The starting design is an antibody Fv that sits across the N-terminal strand and a neighbouring helix of its target, a STAS domain-containing protein from Streptomycetaceae.

Target: MSMQWDFERHGEAGVLRLSGFLGERSAQRFQGAFDWALARCTGPVVIDMSALAGCSRDGEAAIAHAAGRLPAGRGPLLLCGPTAEVADLLHTCEALHLVRVVPDLATALAAGDGPA

Starting design: VH: QVQLQESGPGLVKPSETLSLTCTVSGGSTVADIIMLGWIRQPPGKGLEWIGSILSGVTTYYNPSLKSRVTISVDTSKNQFSLKMNSMTAADTAVYYCARRAVIPLSENTYTFSTYFDYWGQGTLVTVSS VL: QSALTQPPSVSGAPGQRVAISCTGSSANIGDDYDVHWYQQLPRTAPKLLIYGNNNRPSGVPDRFSGSQSGTSASLVITGLQPEDEADYFCQSEENGFTSVVFGTGTKVTVL

The predicted pose of the binder on its target:
């Protein structure tokens, strides 16, 4: 199962919606999608994981790498809607201080509007 | 409508640096072009992608050319630029700039798939002593 | 940098059907990257003909169609016209949109 993505701007924030599986084979596809999101919005970036079927350790590493590339002032990388299994994986992420996991997109967009 | 026009020397000596510009017109500016690519075509041959710039984020290069290519943008002159060092006879080609576009799903929603929807007319660069 | 493989030439009489193959690999077409097609008339720049495997931009006649399966794609021209004599290139992507690969090109001759 290949990872697919789309992108939608919500005000200053950009929402990158993922589907399929994020792992070793799709990590570079994810990095390209993240580059697009960085170019198409000026505020926070939200990764919507609600349609993502799975994420491996290589997928987690790709997310961590993207979080480290987010410019200062655009806040932590916002991750919304992961399955319980994926959320557990993200909880053990070494770059946990660079991401913020929230339950859904509405919460992510509200968090992006708030003060840091 | 977006219009692109390549400019630069038609003749370059071996070992020298090629400098080309791509001027945006037709009611558009470099700010309206999110991603621009450079492509070349040796006479009678196929198309070779040189690189693309995603403005304000990064530049992507053909791995076989990466060591000697630089792509940049100058907003004050409304131009994109290509520099290629250490030119040889094998670099003789028509050089194109082209806008690299994505397929929109709706006004603010896109999916990943990129193609070159507007091309400049091309400029022939000959490398000869 | 890899290239997509196309036949060097194809030919047909006016009114006939011709097909141009575009063969890639598991790194590009086989990894769900779309295939796009360009027409290059003599002494002109390439022009977008098909994008996203099978979509025609405005102004492209419906006798041009594209398809993709596995690691390959195909451009079909039905009702071949004299003005279709041109070079045709396919294009796909690798490693997200960070690498572009072009096909080797096919000359279409109208007999």
């Amino acid at each position: 199962m290949s990872m697919q993505w789309d992108f939608e701007r919500h005000g200053e924030a950009g929402v990158l919606r993922l589907s399929g599986f994020l792992g070793e084979r799709s990590a570079q596809r994810f990095q390209g999608a993240f580059d697009w999101a960085l170019a198409r919005c000026t505020g926070p970036v939200v990764i919507d994981m609600s349609a993502l079927a799975g994420c491996s350790r290589d997928g987690e590493a790709a997310i961590a790498h993207a979080a480290g590339r987010l410019p200062a002032g655009r806040g932590p990388l916002l991750l919304c809607g992961p399955t319980a299994e994926v959320a557990d994986l993200l909880h053990t992420c070494e770059a946990l201080h660079l991401v913020r996991v929230v339950p859904d997109l509405a919460t992510a967009l509200a968090a992006g509007d708030g003060p840091a | 409508q977006v219009q692109l026009q390549e400019s630069g020397p038609g003749l370059v000596k071996p070992s020298e640096t090629l400098s080309l510009t791509c001027t945006v017109s037709g009611g558009s500016t470099v700010a309206d072009i999110i991603m621009l690519g450079w492509i070349r075509q040796p006479p009678g041959k196929g198309l070779e992608w040189i690189g693309s710039i995603l403005s304000g984020v990064t530049t992507y290069y053909n791995p076989s050319l990466k060591s000697r290519v630089t792509i940049s943008v100058d907003t004050s002159k409304n131009q994109f630029s290509l520099k290629m060092n250490s030119m040889t006879a094998a670099d003789t080609a028509v050089y194109y700039c082209a806008r690299r576009a994505v397929i929109p799903l709706s006004e603010n929603t896109y999916t990943f798939s990129t193609y070159f929807d507007y091309w400049g007319q091309g400029t022939l660069v000959t490398v000869s002593s | 940098q890899s290239a997509l493989t196309q036949p060097p030439s194809v030919s047909g009489a006016p009114g006939q059907r011709v097909a141009i193959s575009c063969t890639g690999s598991s790194a590009n077409i086989g990894d769900d990257y779309d295939v796009h097609w360009y027409q290059q008339l003599p002494r002109t720049a390439p022009k977008l003909l098909i994008y996203g495997n099978n979509n025609r931009p405005s102004g492209v006649p419906d006798r041009f169609s594209g398809s993709q399966s596995g690691t390959s794609a195909s451009l079909v021209i039905t009702g071949l016209q004299p003005e279709d004599e041109a070079d045709y290139f396919c294009q796909s992507e690798e490693n997200g949109f960070t690498s572009v690969v072009f096909g080797t090109g096919t000359k279409v001759t109208v007999l």

Residues are numbered sequentially along each chain, with no antibody scheme. All structures and binding effects here are computed predictions, not measurements.

Heavy CDR-H3 runs along the strand, pairing backbone to backbone with target Phe7 and Arg9. On the helix, target Trp36 is surrounded by heavy Ile34, Met35, Leu54 and Val102 and light Phe97, while heavy Tyr60 hydrogen-bonds to target Asp35. Light Asp31 forms salt bridges with target Arg25 and Arg29. This design is the first reference, and each mutant is built on and compared with the reference of the moment.

The first mutant is heavy I34L/V57F. Ile34 rests on target Trp36, and Val57 on target Asp35, Leu38 and Ala39. The pair is predicted to be strongly deleterious. The model cannot place the antibody with confidence, so there are no new contacts to read. Altered shape or extra bulk may spoil the fit to the helix.

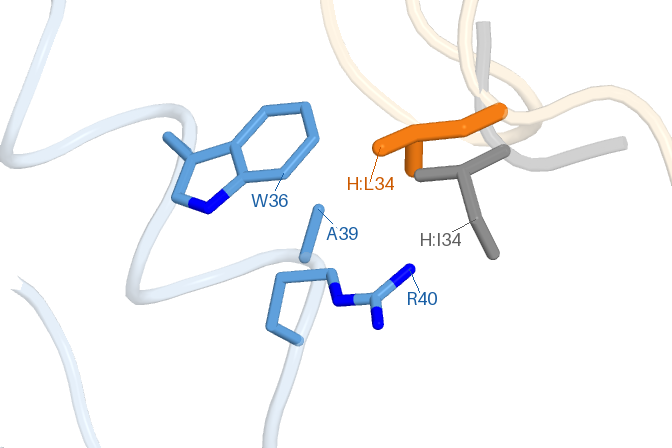
Heavy I34L near target Trp36, Ala39 and Arg40, with the old side chain gray, the new one orange and target residues blue, as in all close-ups. Here and below, any dashes link polar atoms that lie close in one sampled model; the description keeps to bonds found in a majority of the models.

Heavy Y110W replaces a tyrosine that pairs with the backbone of target Phe7 and hydrogen-bonds to target Arg40. This mutant is more likely to bind, by the model, and becomes the reference. Trp110 pairs with target Trp5 instead and lies against Asp6. The larger ring may cover the strand better, although the shifted pairing makes that reading tentative.

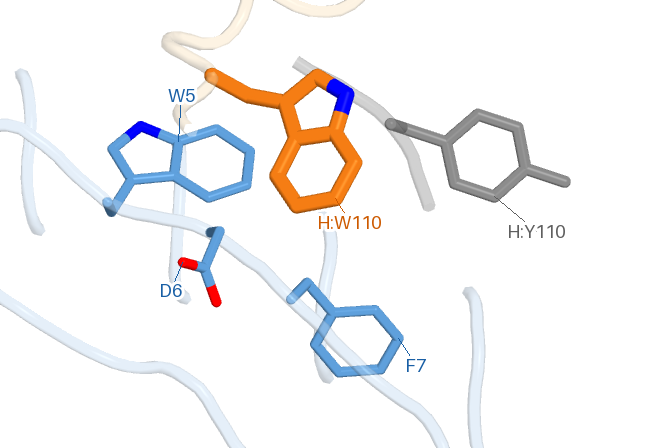
Heavy Y110W with target Trp5, Asp6 and Phe7, the old binder laid onto the new pose.

Heavy Phe112 touches target Trp5 and Trp36, and F112P trades it for proline. The predicted effect is neutral, so the reference stands. Pro112 keeps only the Trp5 contact, and light Asp32 loses its hydrogen bond to target Ser2. An aromatic ring seems dispensable at 112.

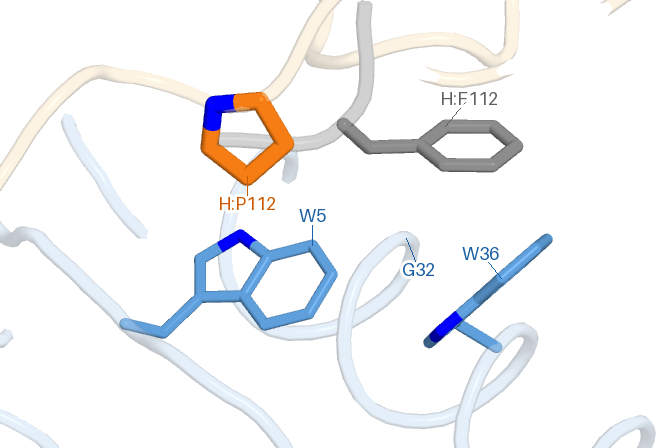
Heavy F112P with target Trp5, Gly32 and Trp36.

Heavy N108Y/F112S changes the same phenylalanine along with Asn108, which has no consistent target contact in this reference. The model finds the pair strongly beneficial, and both swaps are carried forward. Tyr108 pairs with the backbone of target Arg9 and leans against that residue. Ser112 hydrogen-bonds to target Gln4 while still touching Trp5, and heavy Thr111 gains a hydrogen bond to the Trp5 backbone. The loop appears fastened at both ends of the strand, though neither swap can take the credit alone.

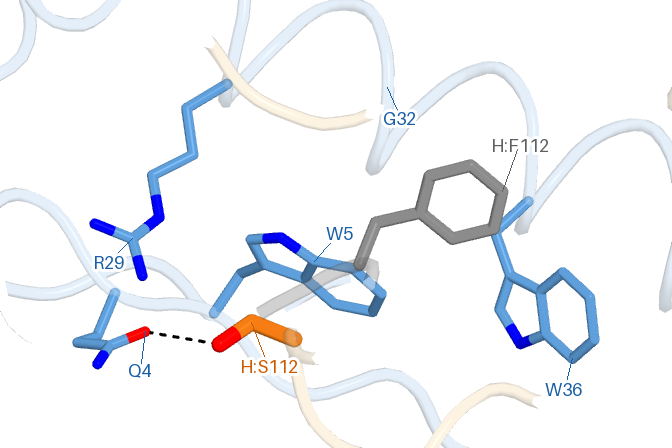
Heavy F112S with target Gln4, Trp5, Arg29, Gly32 and Trp36.

Next comes heavy Y108Q/W110I. Tyr108 holds target Arg9, while Trp110 now pairs with target Phe7 and nestles against Phe7, Trp36 and Arg40. Binding becomes much less likely, by the model, and the mutant is dropped. Gln108 only grazes the target, Ile110 touches Trp5 and Trp36, and neither keeps its backbone pairing. The rings probably help seat the loop on the strand.

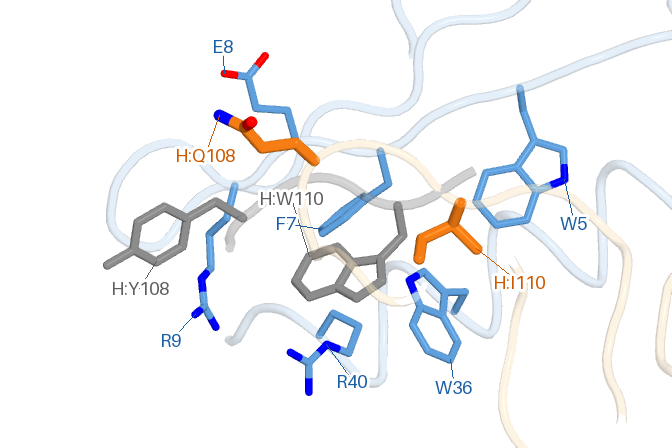
Heavy Y108Q/W110I with target Trp5, Phe7, Glu8, Arg9, Trp36 and Arg40.

In heavy T111R/S113G, the threonine hydrogen-bonds to the backbone of target Trp5 and the serine makes no lasting contact. The mutant is predicted to be beneficial and takes over as the reference. Arg111 lies against target Asp6, where its positive charge may help, although no salt bridge is seen. Gly113 has no steady contact either, so any contribution is probably through loop shape.

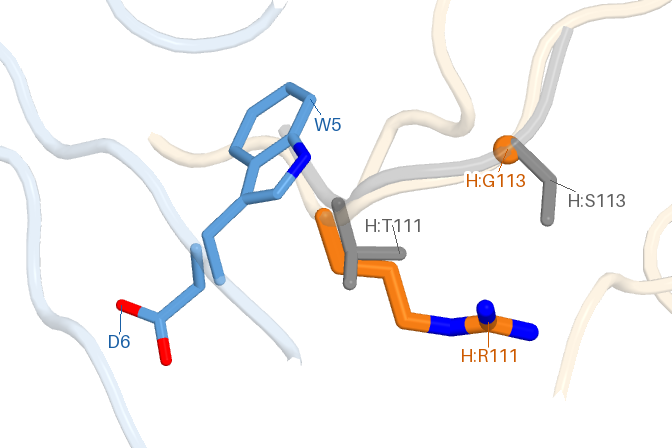
Heavy T111R/S113G with target Trp5 and Asp6.

Light Y33S/N95M alters a tyrosine that lies on and hydrogen-bonds to target Arg29, and an asparagine that brushes target Gln28 and Arg29. The pair comes out neutral in the prediction and is not kept. Ser33 preserves the hydrogen bond and Met95 settles against Gln28, so contacts gained and lost may balance.

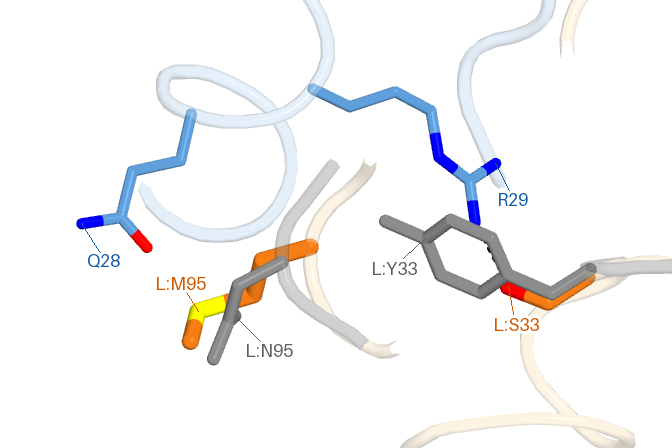
Light Y33S/N95M with target Gln28 and Arg29.

Light N95D puts a negative charge at that same glancing position. It too is predicted to be neutral, leaving the reference unchanged. Asp95 remains at the fringe, and light Asp31 loses its salt bridge to target Arg25. A nearby arginine apparently does not guarantee that an added acid will help.

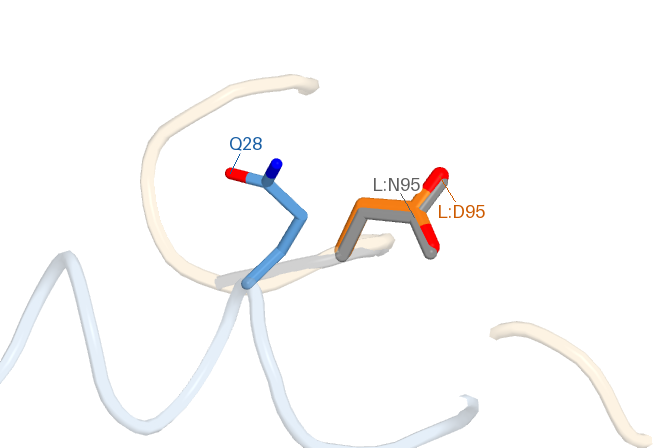
Light N95D with target Gln28.

Heavy V102F/W110Y changes the valine touching target Trp5 and Trp36, and the tryptophan spanning target Phe7, Trp36 and Arg40. The model rates it strongly deleterious, and it is discarded. Phe102 reaches the same partners as valine. Tyr110 keeps the backbone pairing and the Trp36 contact but no longer packs against Phe7 or Arg40, and heavy Tyr108 stops leaning on Arg9. Lost coverage at 110, crowding at 102, or both could be responsible.

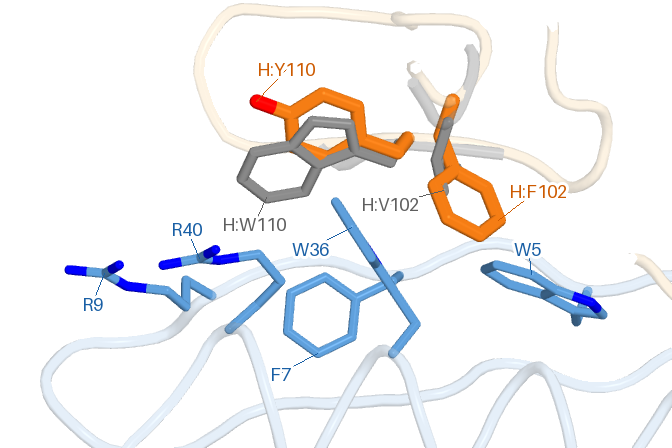
Heavy V102F/W110Y with target Trp5, Phe7, Arg9, Trp36 and Arg40.

Heavy L54Y/S112Y introduces two tyrosines. Leu54 contacts target Asp35, Trp36 and Ala39, while Ser112 hydrogen-bonds to target Gln4 and now pairs with the Trp5 backbone. This mutant is far less likely to bind, by the model, and is set aside. No reliable pose emerges, so crowding by either ring is only a guess.

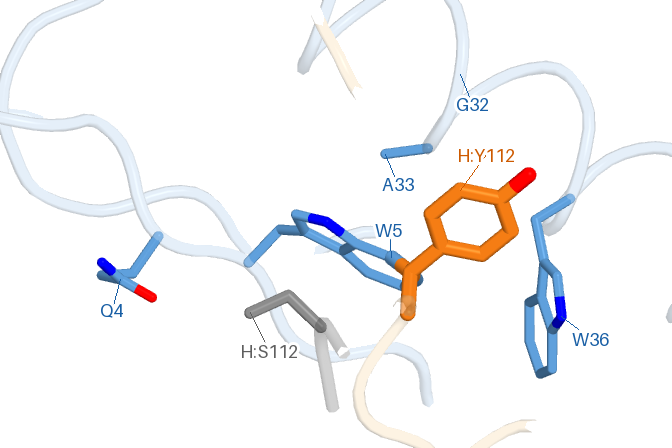
Heavy S112Y with target Gln4, Trp5, Gly32, Ala33 and Trp36.

Heavy I34L/S112Y combines that serine swap with a change to Ile34, which here touches target Trp36 and Arg40. The predicted effect is strongly deleterious, and the reference stays. Leu34 meets Trp36 and Ala39. Tyr112 still pairs with Trp5, but both it and light Asp32 lack the earlier side-chain hydrogen bonds to Gln4. A disturbed polar network may be the cost, though Leu34 could share the blame.

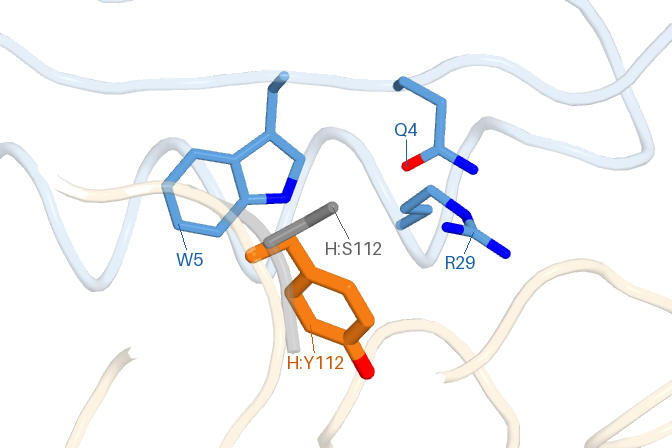
Heavy S112Y with target Gln4, Trp5 and Arg29.

Light D31E lengthens an acid that bridges to target Arg25 and hydrogen-bonds to Ser2 and Arg29. The model sees a neutral change, which is not adopted. Glu31 keeps the Arg25 and Arg29 interactions and gives up Ser2, suggesting that either acid fits this exposed patch.

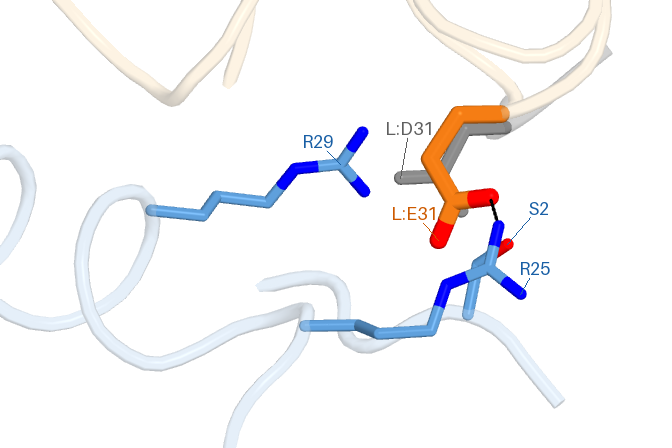
Light D31E with target Ser2, Arg25 and Arg29.

Heavy Y108N/S112F restores two starting residues, replacing the tyrosine on target Arg9 and the serine on target Gln4 and Trp5. It is predicted to be strongly deleterious and goes no further. Asn108 retains only the backbone pairing with Arg9, while Phe112 touches Trp5 and Trp36 without the hydrogen bonds. This supports the value of Tyr108 and Ser112 together, still without separating them.

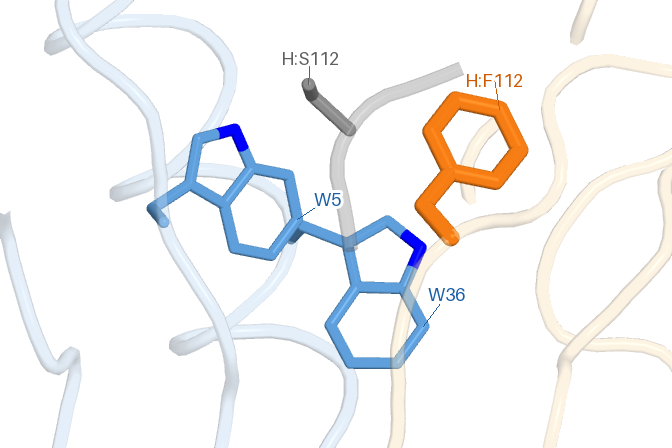
Heavy S112F with target Trp5 and Trp36, the old binder laid onto the new pose.

In heavy V57M/T58S, Val57 covers target Asp35, Leu38 and Ala39, and Thr58 just reaches Asp35. Predicted binding is essentially unchanged, and the reference is retained. Met57 keeps Asp35 and Leu38, and Ser58 hydrogen-bonds to Asp35 as heavy Tyr60 lets go. One donor seems to stand in for another.

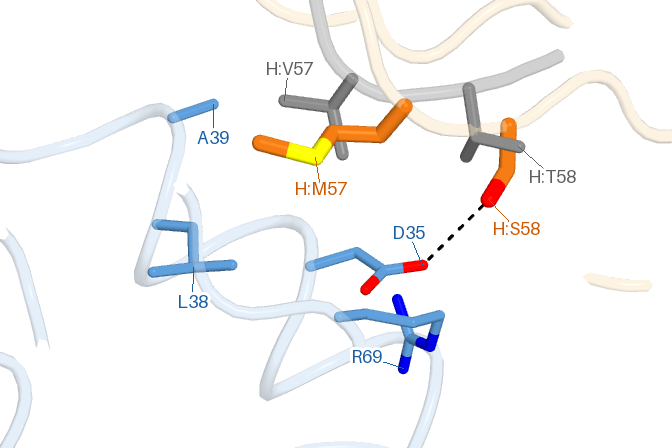
Heavy V57M/T58S with target Asp35, Leu38, Ala39 and Arg69.

Heavy S112N/light G96E changes the serine bonded to target Gln4 and Trp5, and a glycine that skims target Gln28 and Arg29. The prediction is neutral, so neither swap is kept. Asn112 preserves the serine's hydrogen bonds, and Glu96 hydrogen-bonds to Trp5 and contacts Arg29 and Gly32. Light Asp32 loses its bonds to Gln4, which may offset these additions.

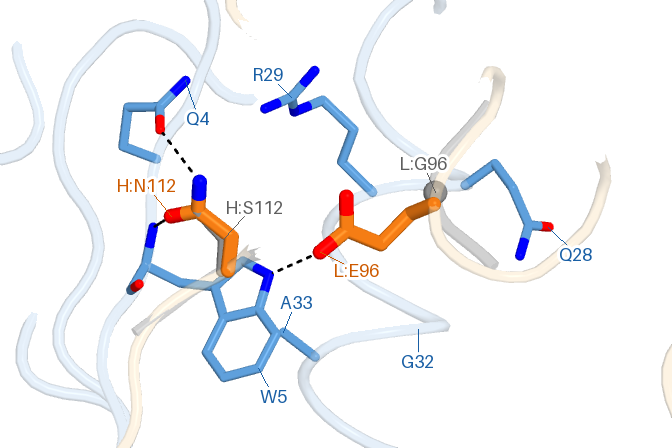
Heavy S112N/light G96E with target Gln4, Trp5, Gln28, Arg29, Gly32 and Ala33.

Heavy W110Y/G113S returns two positions to their starting residues, replacing the tryptophan against target Phe7, Trp36 and Arg40 and a glycine with no stable contact. The mutant is less likely to bind, by the model, and is not carried forward. Tyr110 moves to target Ser19, Ser113 finds no steady partner, and heavy Tyr108 and Ser112 lose their backbone pairing. The loop appears to slip off the strand.

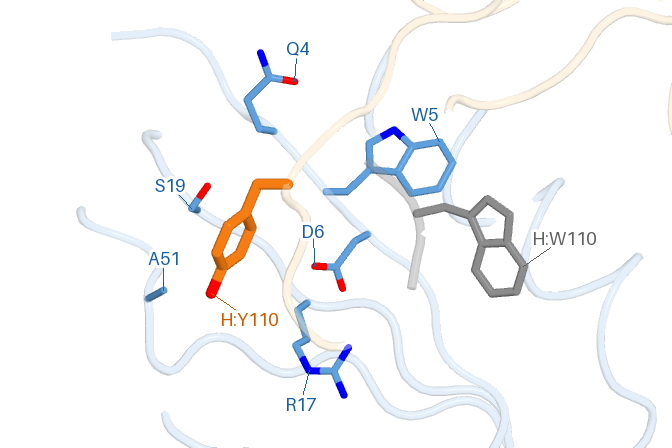
Heavy W110Y with target Gln4, Trp5, Asp6, Arg17, Ser19 and Ala51, the old binder laid onto the new pose.

The best design overall is the last reference, heavy N108Y/Y110W/T111R/F112S/S113G, with the light chain unchanged. Its interface is modelled with confidence, and it is predicted to be far more likely to bind than the start.

Final design: VH: QVQLQESGPGLVKPSETLSLTCTVSGGSTVADIIMLGWIRQPPGKGLEWIGSILSGVTTYYNPSLKSRVTISVDTSKNQFSLKMNSMTAADTAVYYCARRAVIPLSEYTWRSGTYFDYWGQGTLVTVSS VL: QSALTQPPSVSGAPGQRVAISCTGSSANIGDDYDVHWYQQLPRTAPKLLIYGNNNRPSGVPDRFSGSQSGTSASLVITGLQPEDEADYFCQSEENGFTSVVFGTGTKVTVL

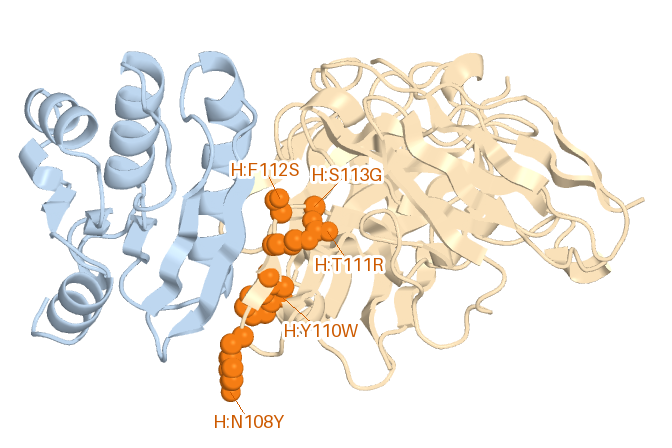
The whole final complex, with the target pale blue, the binder pale orange and side chains that differ from the start as orange spheres.

For this target, the predictions favor a CDR-H3 that pairs its backbone with target Trp5, Phe7 and Arg9 through heavy positions 112, 110 and 108. Tryptophan at 110, reaching from the strand to the helix, has the clearest support because it was tested alone. The preferences for tyrosine at 108, a small polar residue at 112 facing target Gln4, and arginine at 111 with glycine at 113 rest on paired swaps.

Around target Trp36 and its helix, the predictions favor keeping aliphatic side chains at heavy 34, 54, 57 and 102, with a hydrogen-bond donor for target Asp35. The favored designs also retain light Phe97 on Trp36 and an acid at light 31 near target Arg25, while the light-chain swaps tried bring no predicted gain. The model argues against shrinking heavy 108 or 110, against leucine at heavy 34, and against aromatic rings at heavy 54, 57, 102 or 112, although each of these warnings comes largely from mutants with more than one swap.